# Refining a nanobody against HypA

The target is the hydrogenase maturation factor HypA from Bacillota.

Target sequence: MHEYPITEQIIKIAGDHCRKAHGSKVTKVSLVIGDYSGYVGESVQMYFDIISQDTICEGALVDITHVKPKLRCAKCGELFEKKPMTFDCPKCDGQGEPTEIGKEFYIESIEIE

Starting nanobody: QVQLVESGGGVVQPGRSLRLSCAASGFTFSFDGEGWYRQAPGKQRELVASIRRKSGKTNYADSVKGRFTISRDNSKNTMYLQMNSLKPEDTAVYYCARLQEIGPMRRLLLIYWGQGTQVTVSS

The predicted pose of the binder on its target:
């Protein structure tokens, strides 16, 4: 549901840049989406395939890079991947604290012709 | 009409040379860089060489360093790729591209692709 408006915005942004560059077609949009972003990549893909029809983005490939969340140990500073049901540091007896890694949502590149 | 027109591809024997050209026309916007990419059958498109518009700084894939040279002729609005000592693994479709860094903090990359030219290196 909330992926519909953001996907619509992605299509608008990509199309606007394509038209400004005098391109005829958007051929690929590359996204970076963190697992903790609040957005589901499969939903973004599904809405893109529907909403892009009859637009300059129709038929464009969507390439989604997923980013797994990482914690930083409060005791030793080790950066490590968040595992389900635990905050334990793999290097020491400390506990991991949240980072911004895994919260990403942005367009990395737009390919046009 | 905006166009990137590639030429110079063909079939050659190993150890020979080719020069690819990419003539640009109709562009009213400045670009941050230009480059050559290639895509071999069953593989992803990869950067071969790039050149930044303002500084002229070049970058090369490790597999082509010392053999390929990217250059520009600003008076002809044309980019070149001189490919020396060609090997069978250089066989691919070669694409020229213009690149623009856009958006906040110039983090978004806009890529305008040419149509591609086939290079085949076979004994």
């Amino acid at each position: 549901m909330h992926e519909y408006p953001i996907t619509e915005q992605i299509i608008k942004i990509a199309g606007d840049h394509c038209r400004k560059a005098h391109g005829s077609k958007v051929t690929k949009v590359s996204l970076v989406i963190g697992d903790y972003s609040g957005y589901v990549g499969e939903s973004v893909q599904m809405y893109f395939d529907i909403i892009s029809q009859d637009t300059i983005c129709e038929g464009a490939l969507v390439d989604i890079t997923h980013v797994k969340p990482k914690l930083r140990c409060a005791k030793c500073g080790e950066l490590f991947e968040k595992k389900p049901m635990t905050f334990d540091c793999p290097k020491c007896d400390g506990q991991g604290e949240p980072t911004e890694i895994g919260k990403e949502f942005y367009i990395e590149s737009i390919e046009i012709e | 009409q905006v166009q990137l027109v590639e030429s110079g591809g063909g079939v050659v024997q190993p150890g020979r040379s080719l020069r690819l050209s990419c003539a640009a026309s109709g562009f009213t916007f400045s670009f941050d860089g230009e480059g050559w990419y290639r895509q071999a059958p069953g593989k992803q498109r990869e950067l071969v060489a790039s050149i930044r518009r303002k500084s002229g700084k070049t970058n090369y894939a490790d597999s082509v360093k010392g053999r390929f040279t990217i250059s520009r002729d600003n008076s002809k609005n044309t980019m070149y790729l001189q490919m020396n000592s060609l090997k069978p693994e250089d066989t691919a479709v070669y694409y020229c591209a213009r690149l623009q860094e856009i958006g906040p903090m110039r983090r978004l990359l806009l890529i305008y692709w040419g149509q591609g030219t086939q290079v085949t290196v076979s004994s």

All structures and binding effects here are inferred by computation, not observed. Residues are numbered sequentially along each chain, without an antibody numbering scheme.

The starting design lays CDR3 alongside HypA's C-terminal strand. Binder L109, I111 and framework W113 form backbone hydrogen bonds with target E108, I110 and I112, while binder L108, L110 and Y112 pack along the same strand. Binder I102 and F29 reach H17 and A21 on a target helix, and binder V2 meets H22 in the following target loop. Each candidate is built from the best design so far and compared with it.

1. Y112H in CDR3 is computed to be strongly favorable and is carried forward. Histidine lies against target I112 and E113, as tyrosine does. The gains appear elsewhere: binder Q1 meets target S24, binder V2 forms a backbone hydrogen bond with target H22, and binder L108 reaches target S109. The smaller ring may let the nanobody's N-terminus settle against the target loop.

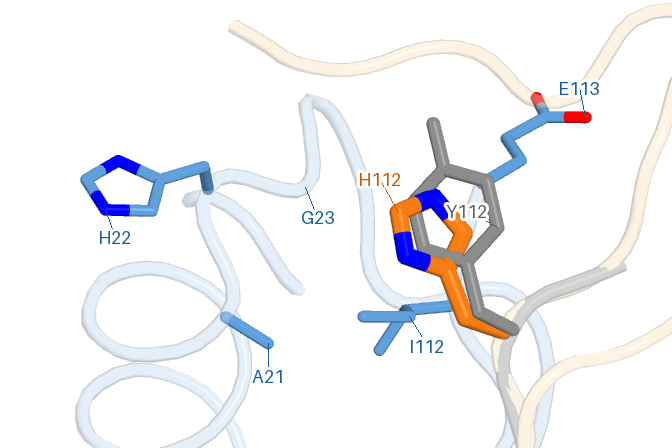
Y112H beside target H22, I112 and E113, with the old side chain gray, the new one orange and target residues blue. Only one of the repeated predictions is pictured each time, with dashes for its possible hydrogen bonds; some don't hold up in repeat predictions, and the text doesn't count them.

2. With L108I and L109T in CDR3, predicted affinity rises, and both are kept. Binder position 108 still touches target I107, S109 and I110, and position 109 keeps its backbone bonds to target E108 and I110. These unchanged contacts do not explain the gain. Both new residues are beta-branched, a shape that suits strands, so together they may steady the pairing.

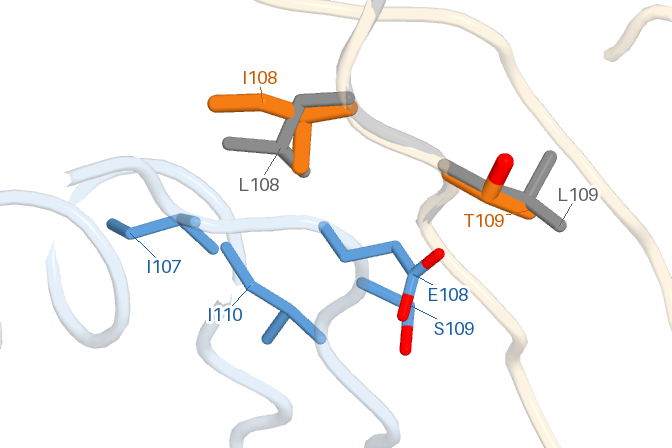
L108I and L109T along target I107, E108, S109 and I110.

3. Q100A and I102V in CDR3 leave predicted affinity about the same, and the pair is set aside. Binder position 100 has no lasting target contact in either form, and valine rests on target H17 just as isoleucine does. That contact seems to tolerate a slightly shorter hydrophobic side chain.

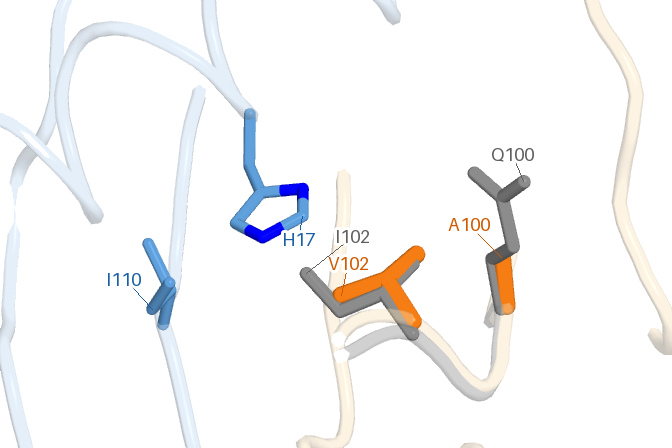
I102V and Q100A, shown with target H17 and I110.

4. The candidate with I108V, L110I and H112T scores far below the best design so far. The original residues cover target I107, S109, I110, I112 and E113, whereas the variant cannot be placed reliably on HypA. Alternate residues of a strand point the same way, so these substitutions probably reshape one packing face together. Their separate effects are unknown.

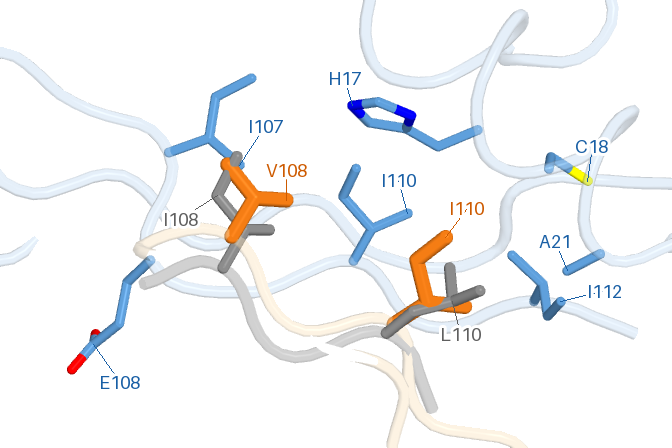
I108V and L110I, with target residues including H17, I107, I110 and I112.

5. Combining F29S in CDR1 with R107N and H112W in CDR3 is expected to hurt greatly. Binder position 29 gives up its packing on target H22 and only grazes A21, while binder position 107 stays at the margin. Tryptophan keeps target I112 but trades E113 for A21. Binder Q1 and V2 lose their hold on target S24 and H22, suggesting that the bulkier ring, the missing phenylalanine or both disturb the fit at the loop.

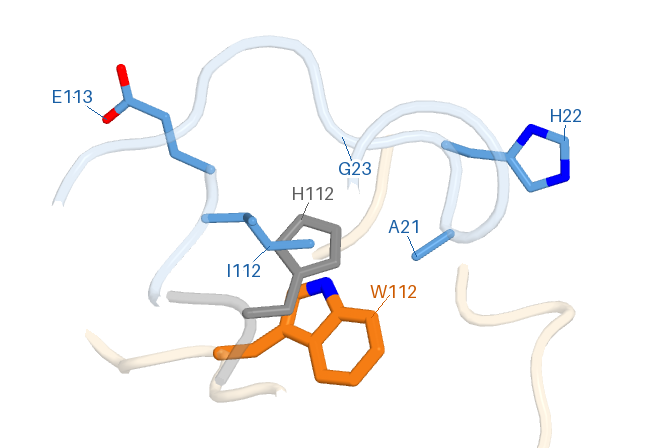
H112W among target A21, H22, G23, I112 and E113.

6. G103D in CDR3 makes a poorer predicted binder. Glycine brushes target H17, aspartate finds no stable partner, and binder I108 loses target S109. Glycine may permit a loop shape that is harder to adopt with a charged side chain in its place.

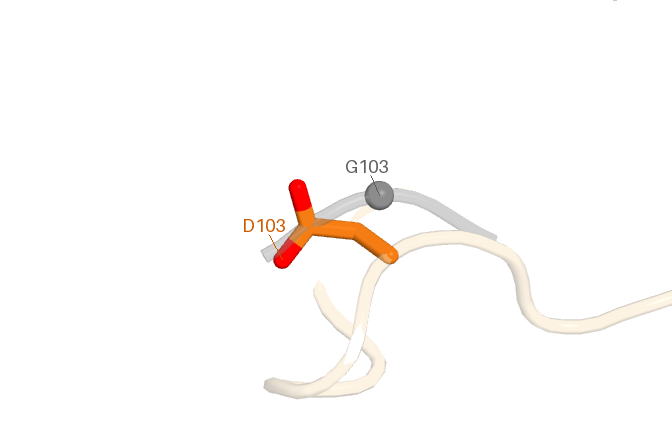
G103D, with no target residue near enough to be drawn.

7. With E101I in CDR3, predicted affinity falls sharply. Neither side chain makes sustained contact with HypA, so the interface offers no explanation. Glutamate might support the loop's conformation or suit a solvent-exposed position better than a hydrophobic residue does.

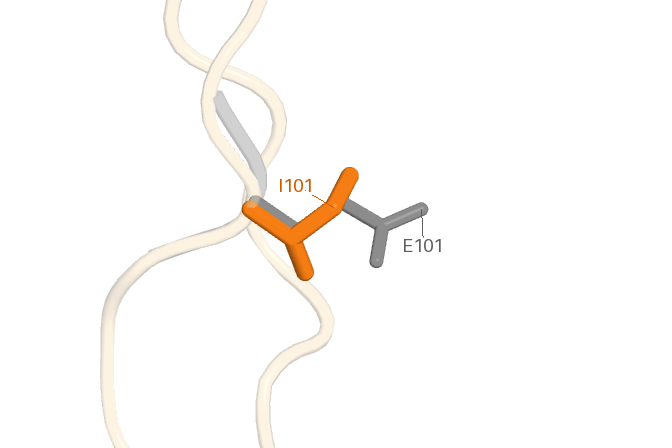
E101I, with no target residue within drawing distance.

8. F31W and G33S in CDR1, together with Q100A, are computed to be favorable, and this candidate becomes the best design so far. Phenylalanine at binder position 31 has no consistent target contact, but tryptophan reaches target A21. Binder T109 also gains packing against target S109, while binder positions 33 and 100 remain off the interface. A broad indole ring over a small helix alanine is a plausible source of the gain, although no candidate isolates it.

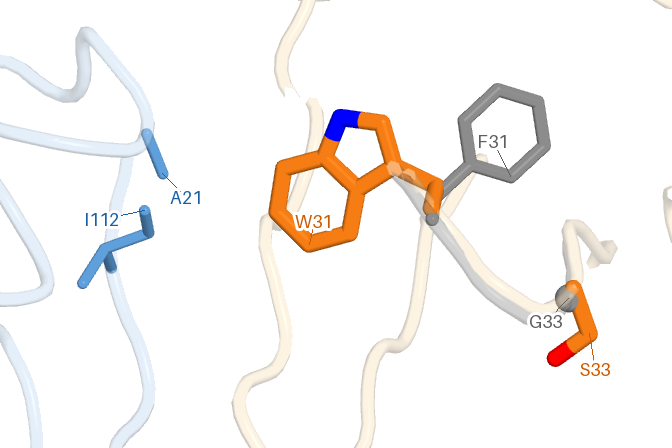
F31W and G33S, shown with target A21 and I112.

9. F29Y, I111Y and H112N make a much poorer predicted binder. Binder Y29 keeps target A21 but loses K20, and binder N112 keeps target I112 but loses E113. Binder Y111 retains its backbone bonds and adds target S109. The nanobody shifts, bringing its L110 onto target H17 while its V2, W31 and T109 lose their packing on target H22, A21 and S109, respectively. The new contacts apparently fail to offset these losses.

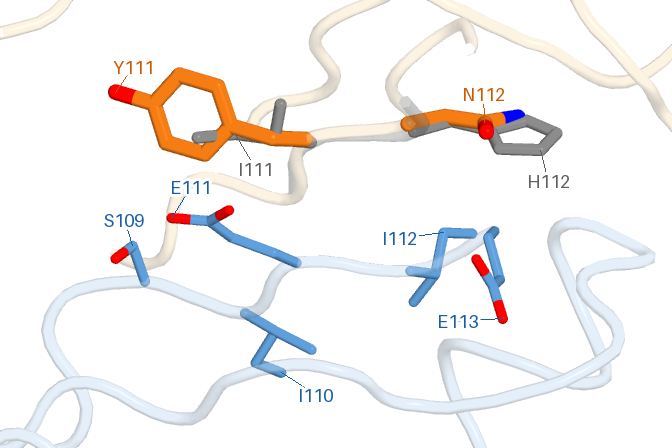
I111Y and H112N along the target strand from S109 to E113.

10. G103D, now in the design carrying W31, is again computed to be unfavorable. The light touch on target H17 disappears, and this time binder F29 loses target K20 and binder W31 loses target A21. The same outcome in two backgrounds supports the idea that glycine suits this loop better than aspartate.

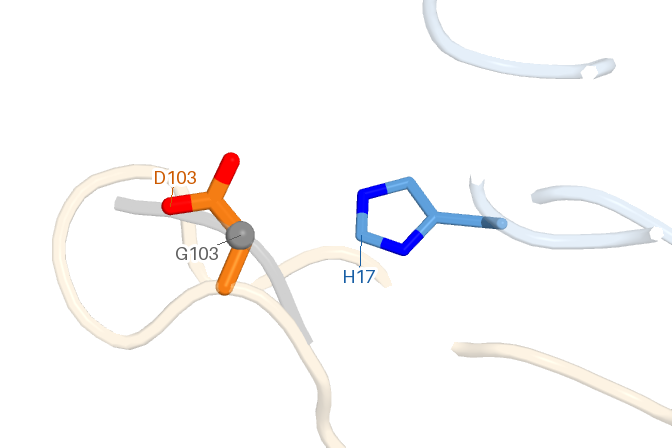
G103D near target H17.

11. I111G in CDR3 is expected to hurt severely. Isoleucine packs against target E111 while its backbone bonds to target I110 and I112. With glycine, no dependable binding arrangement emerges. Glycine can form those bonds in principle, but its flexibility and lack of a side chain probably undermine the strand that presents them.

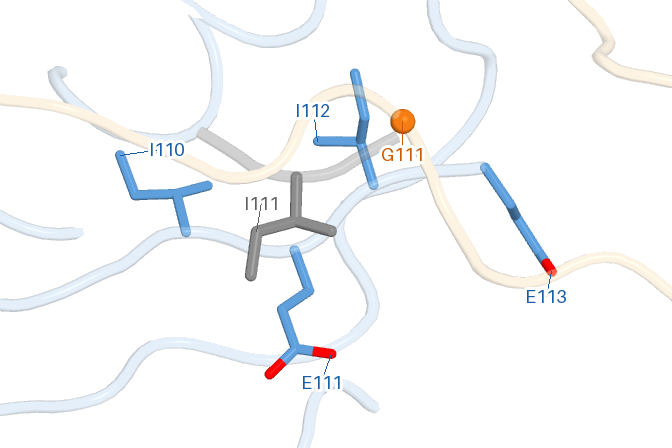
I111G overlaid on the earlier design's pose, beside target I110, E111, I112 and E113.

12. With F29P, T109S and L110F, predicted affinity falls steeply. Beforehand, binder F29 covers target K20 and A21, binder T109 pairs with the target strand, and binder L110 sits against target I110 and I112. The variant's placement is too uncertain to read contacts from. Proline could distort CDR1, serine could loosen the strand, or phenylalanine could crowd the two isoleucines.

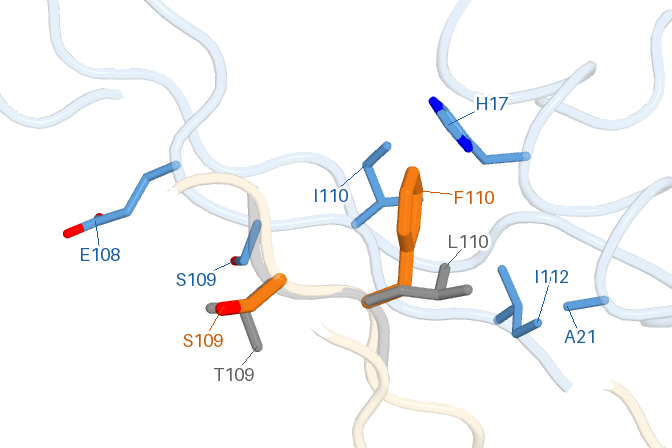
L110F and T109S overlaid on the earlier design's pose, with target H17, A21, S109, I110 and I112.

13. T109E with I111F scores far below the best design so far. Both positions keep their backbone bonds, but glutamate loses threonine's packing on target S109, which phenylalanine now touches. Binder L110 exchanges target I110 for H17, and binder F29 and W31 lose target K20 and A21, respectively. A negative charge may sit poorly near target E108 and E111, and the larger ring may alter the fit.

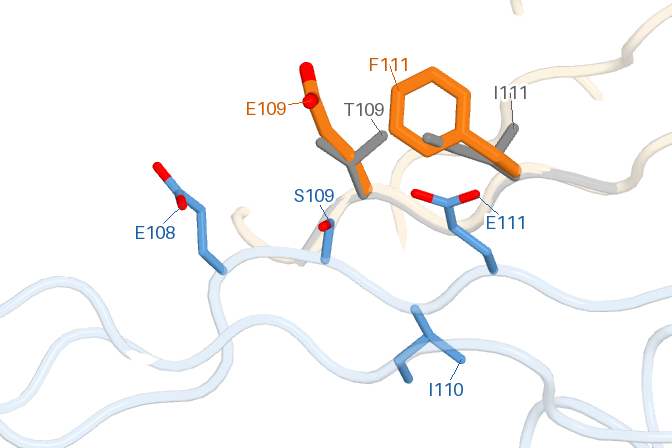
I111F and T109E opposite target E108, S109, I110 and E111.

14. F27S and F29E in CDR1, plus the reversion H112Y, are computed to be strongly unfavorable. Binder position 27 only skims target H22 either way. Glutamate makes just a glancing contact with target K20, despite their opposite charges, where phenylalanine covers both K20 and A21. Tyrosine keeps target I112 but loses E113. The first candidate suggests that the reversion contributes, and the lost helix packing may add to the cost.

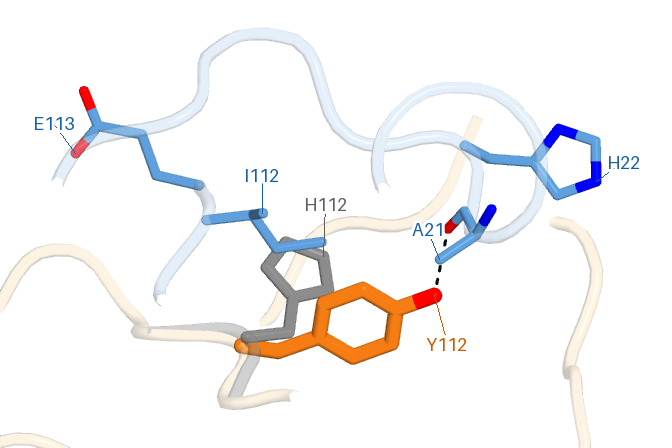
H112Y beside target A21, H22, I112 and E113.

15. I108L, T109S and I111M yield a far poorer predicted binder. Serine and methionine preserve the contacts of the residues they replace, while leucine loses target S109. Binder F29 and W31 also come away from target K20 and A21, respectively. Each substitution looks conservative, yet together they remove three beta-branched residues, which may leave the strand less well ordered.

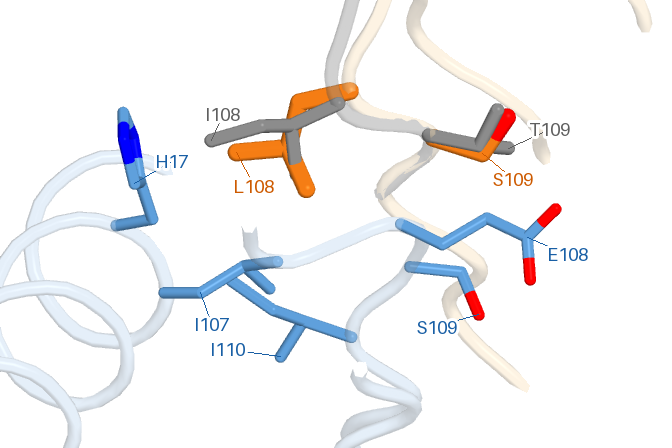
I108L and T109S with target H17 and the strand from I107 to I110.

16. I108V with H112V is expected to hurt substantially. Binder V108 retains only target I110, losing I107 and S109, and binder V112 retains only target I112. Binder T28 gains packing and a hydrogen bond with target H22, but binder F29 loses target K20 and binder W31 loses target A21. Valine suits strands, but it seems too short at one or both positions.

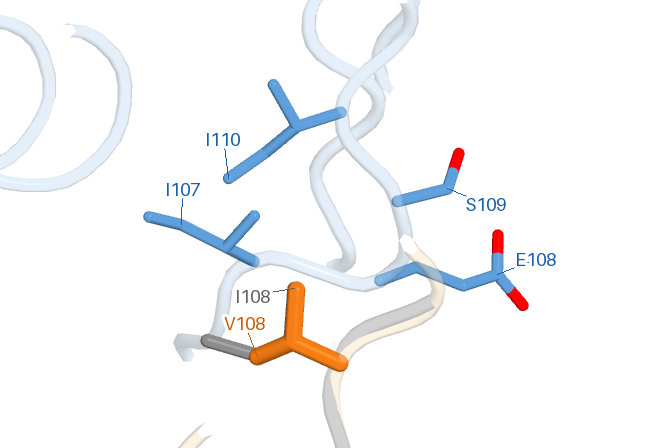
I108V beside target I107, E108, S109 and I110.

The best design overall is candidate 8, which carries F31W, G33S, Q100A, L108I, L109T and Y112H. It scores far above the starting design, and its interface is predicted with confidence.

Final nanobody: QVQLVESGGGVVQPGRSLRLSCAASGFTFSWDSEGWYRQAPGKQRELVASIRRKSGKTNYADSVKGRFTISRDNSKNTMYLQMNSLKPEDTAVYYCARLAEIGPMRRITLIHWGQGTQVTVSS

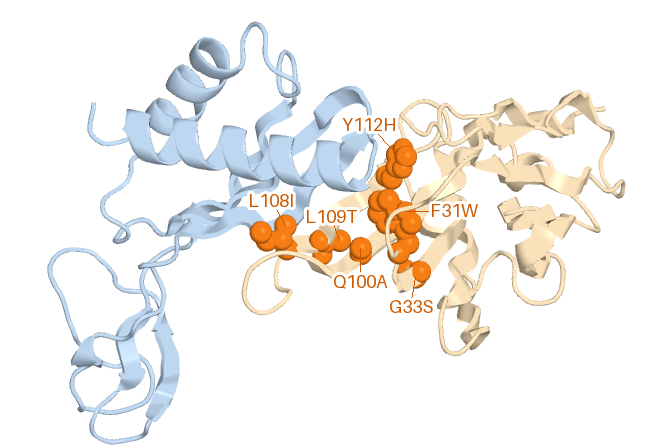
The final complex, with HypA pale blue, the nanobody pale orange and the side chains that differ from the start as orange spheres.

The predictions favor a binder that pairs with HypA's C-terminal strand through the backbones of binder T109, I111 and W113. Along that stretch they favor beta-branched I108, T109 and I111, leucine at 110 against the target's isoleucines, and histidine at 112, the only improvement traced to a single substitution. On the helix side, the preferred design puts aromatic F29 and W31 over target K20 and A21 and an aliphatic residue at binder position 102 against target H17. Binder Q1 and V2 hold target S24 and H22.

The predictions argue against glycine at binder position 111, aspartate at 103 and isoleucine at 101, even though 101 lies outside the interface. Combined substitutions give less certain warnings against replacing binder F29 or H112, shortening binder I108, or adding bulky rings or negative charge to the pairing strand. Several poorer candidates keep the strand's backbone bonds, so the models appear to favor holding the strand, helix and loop together.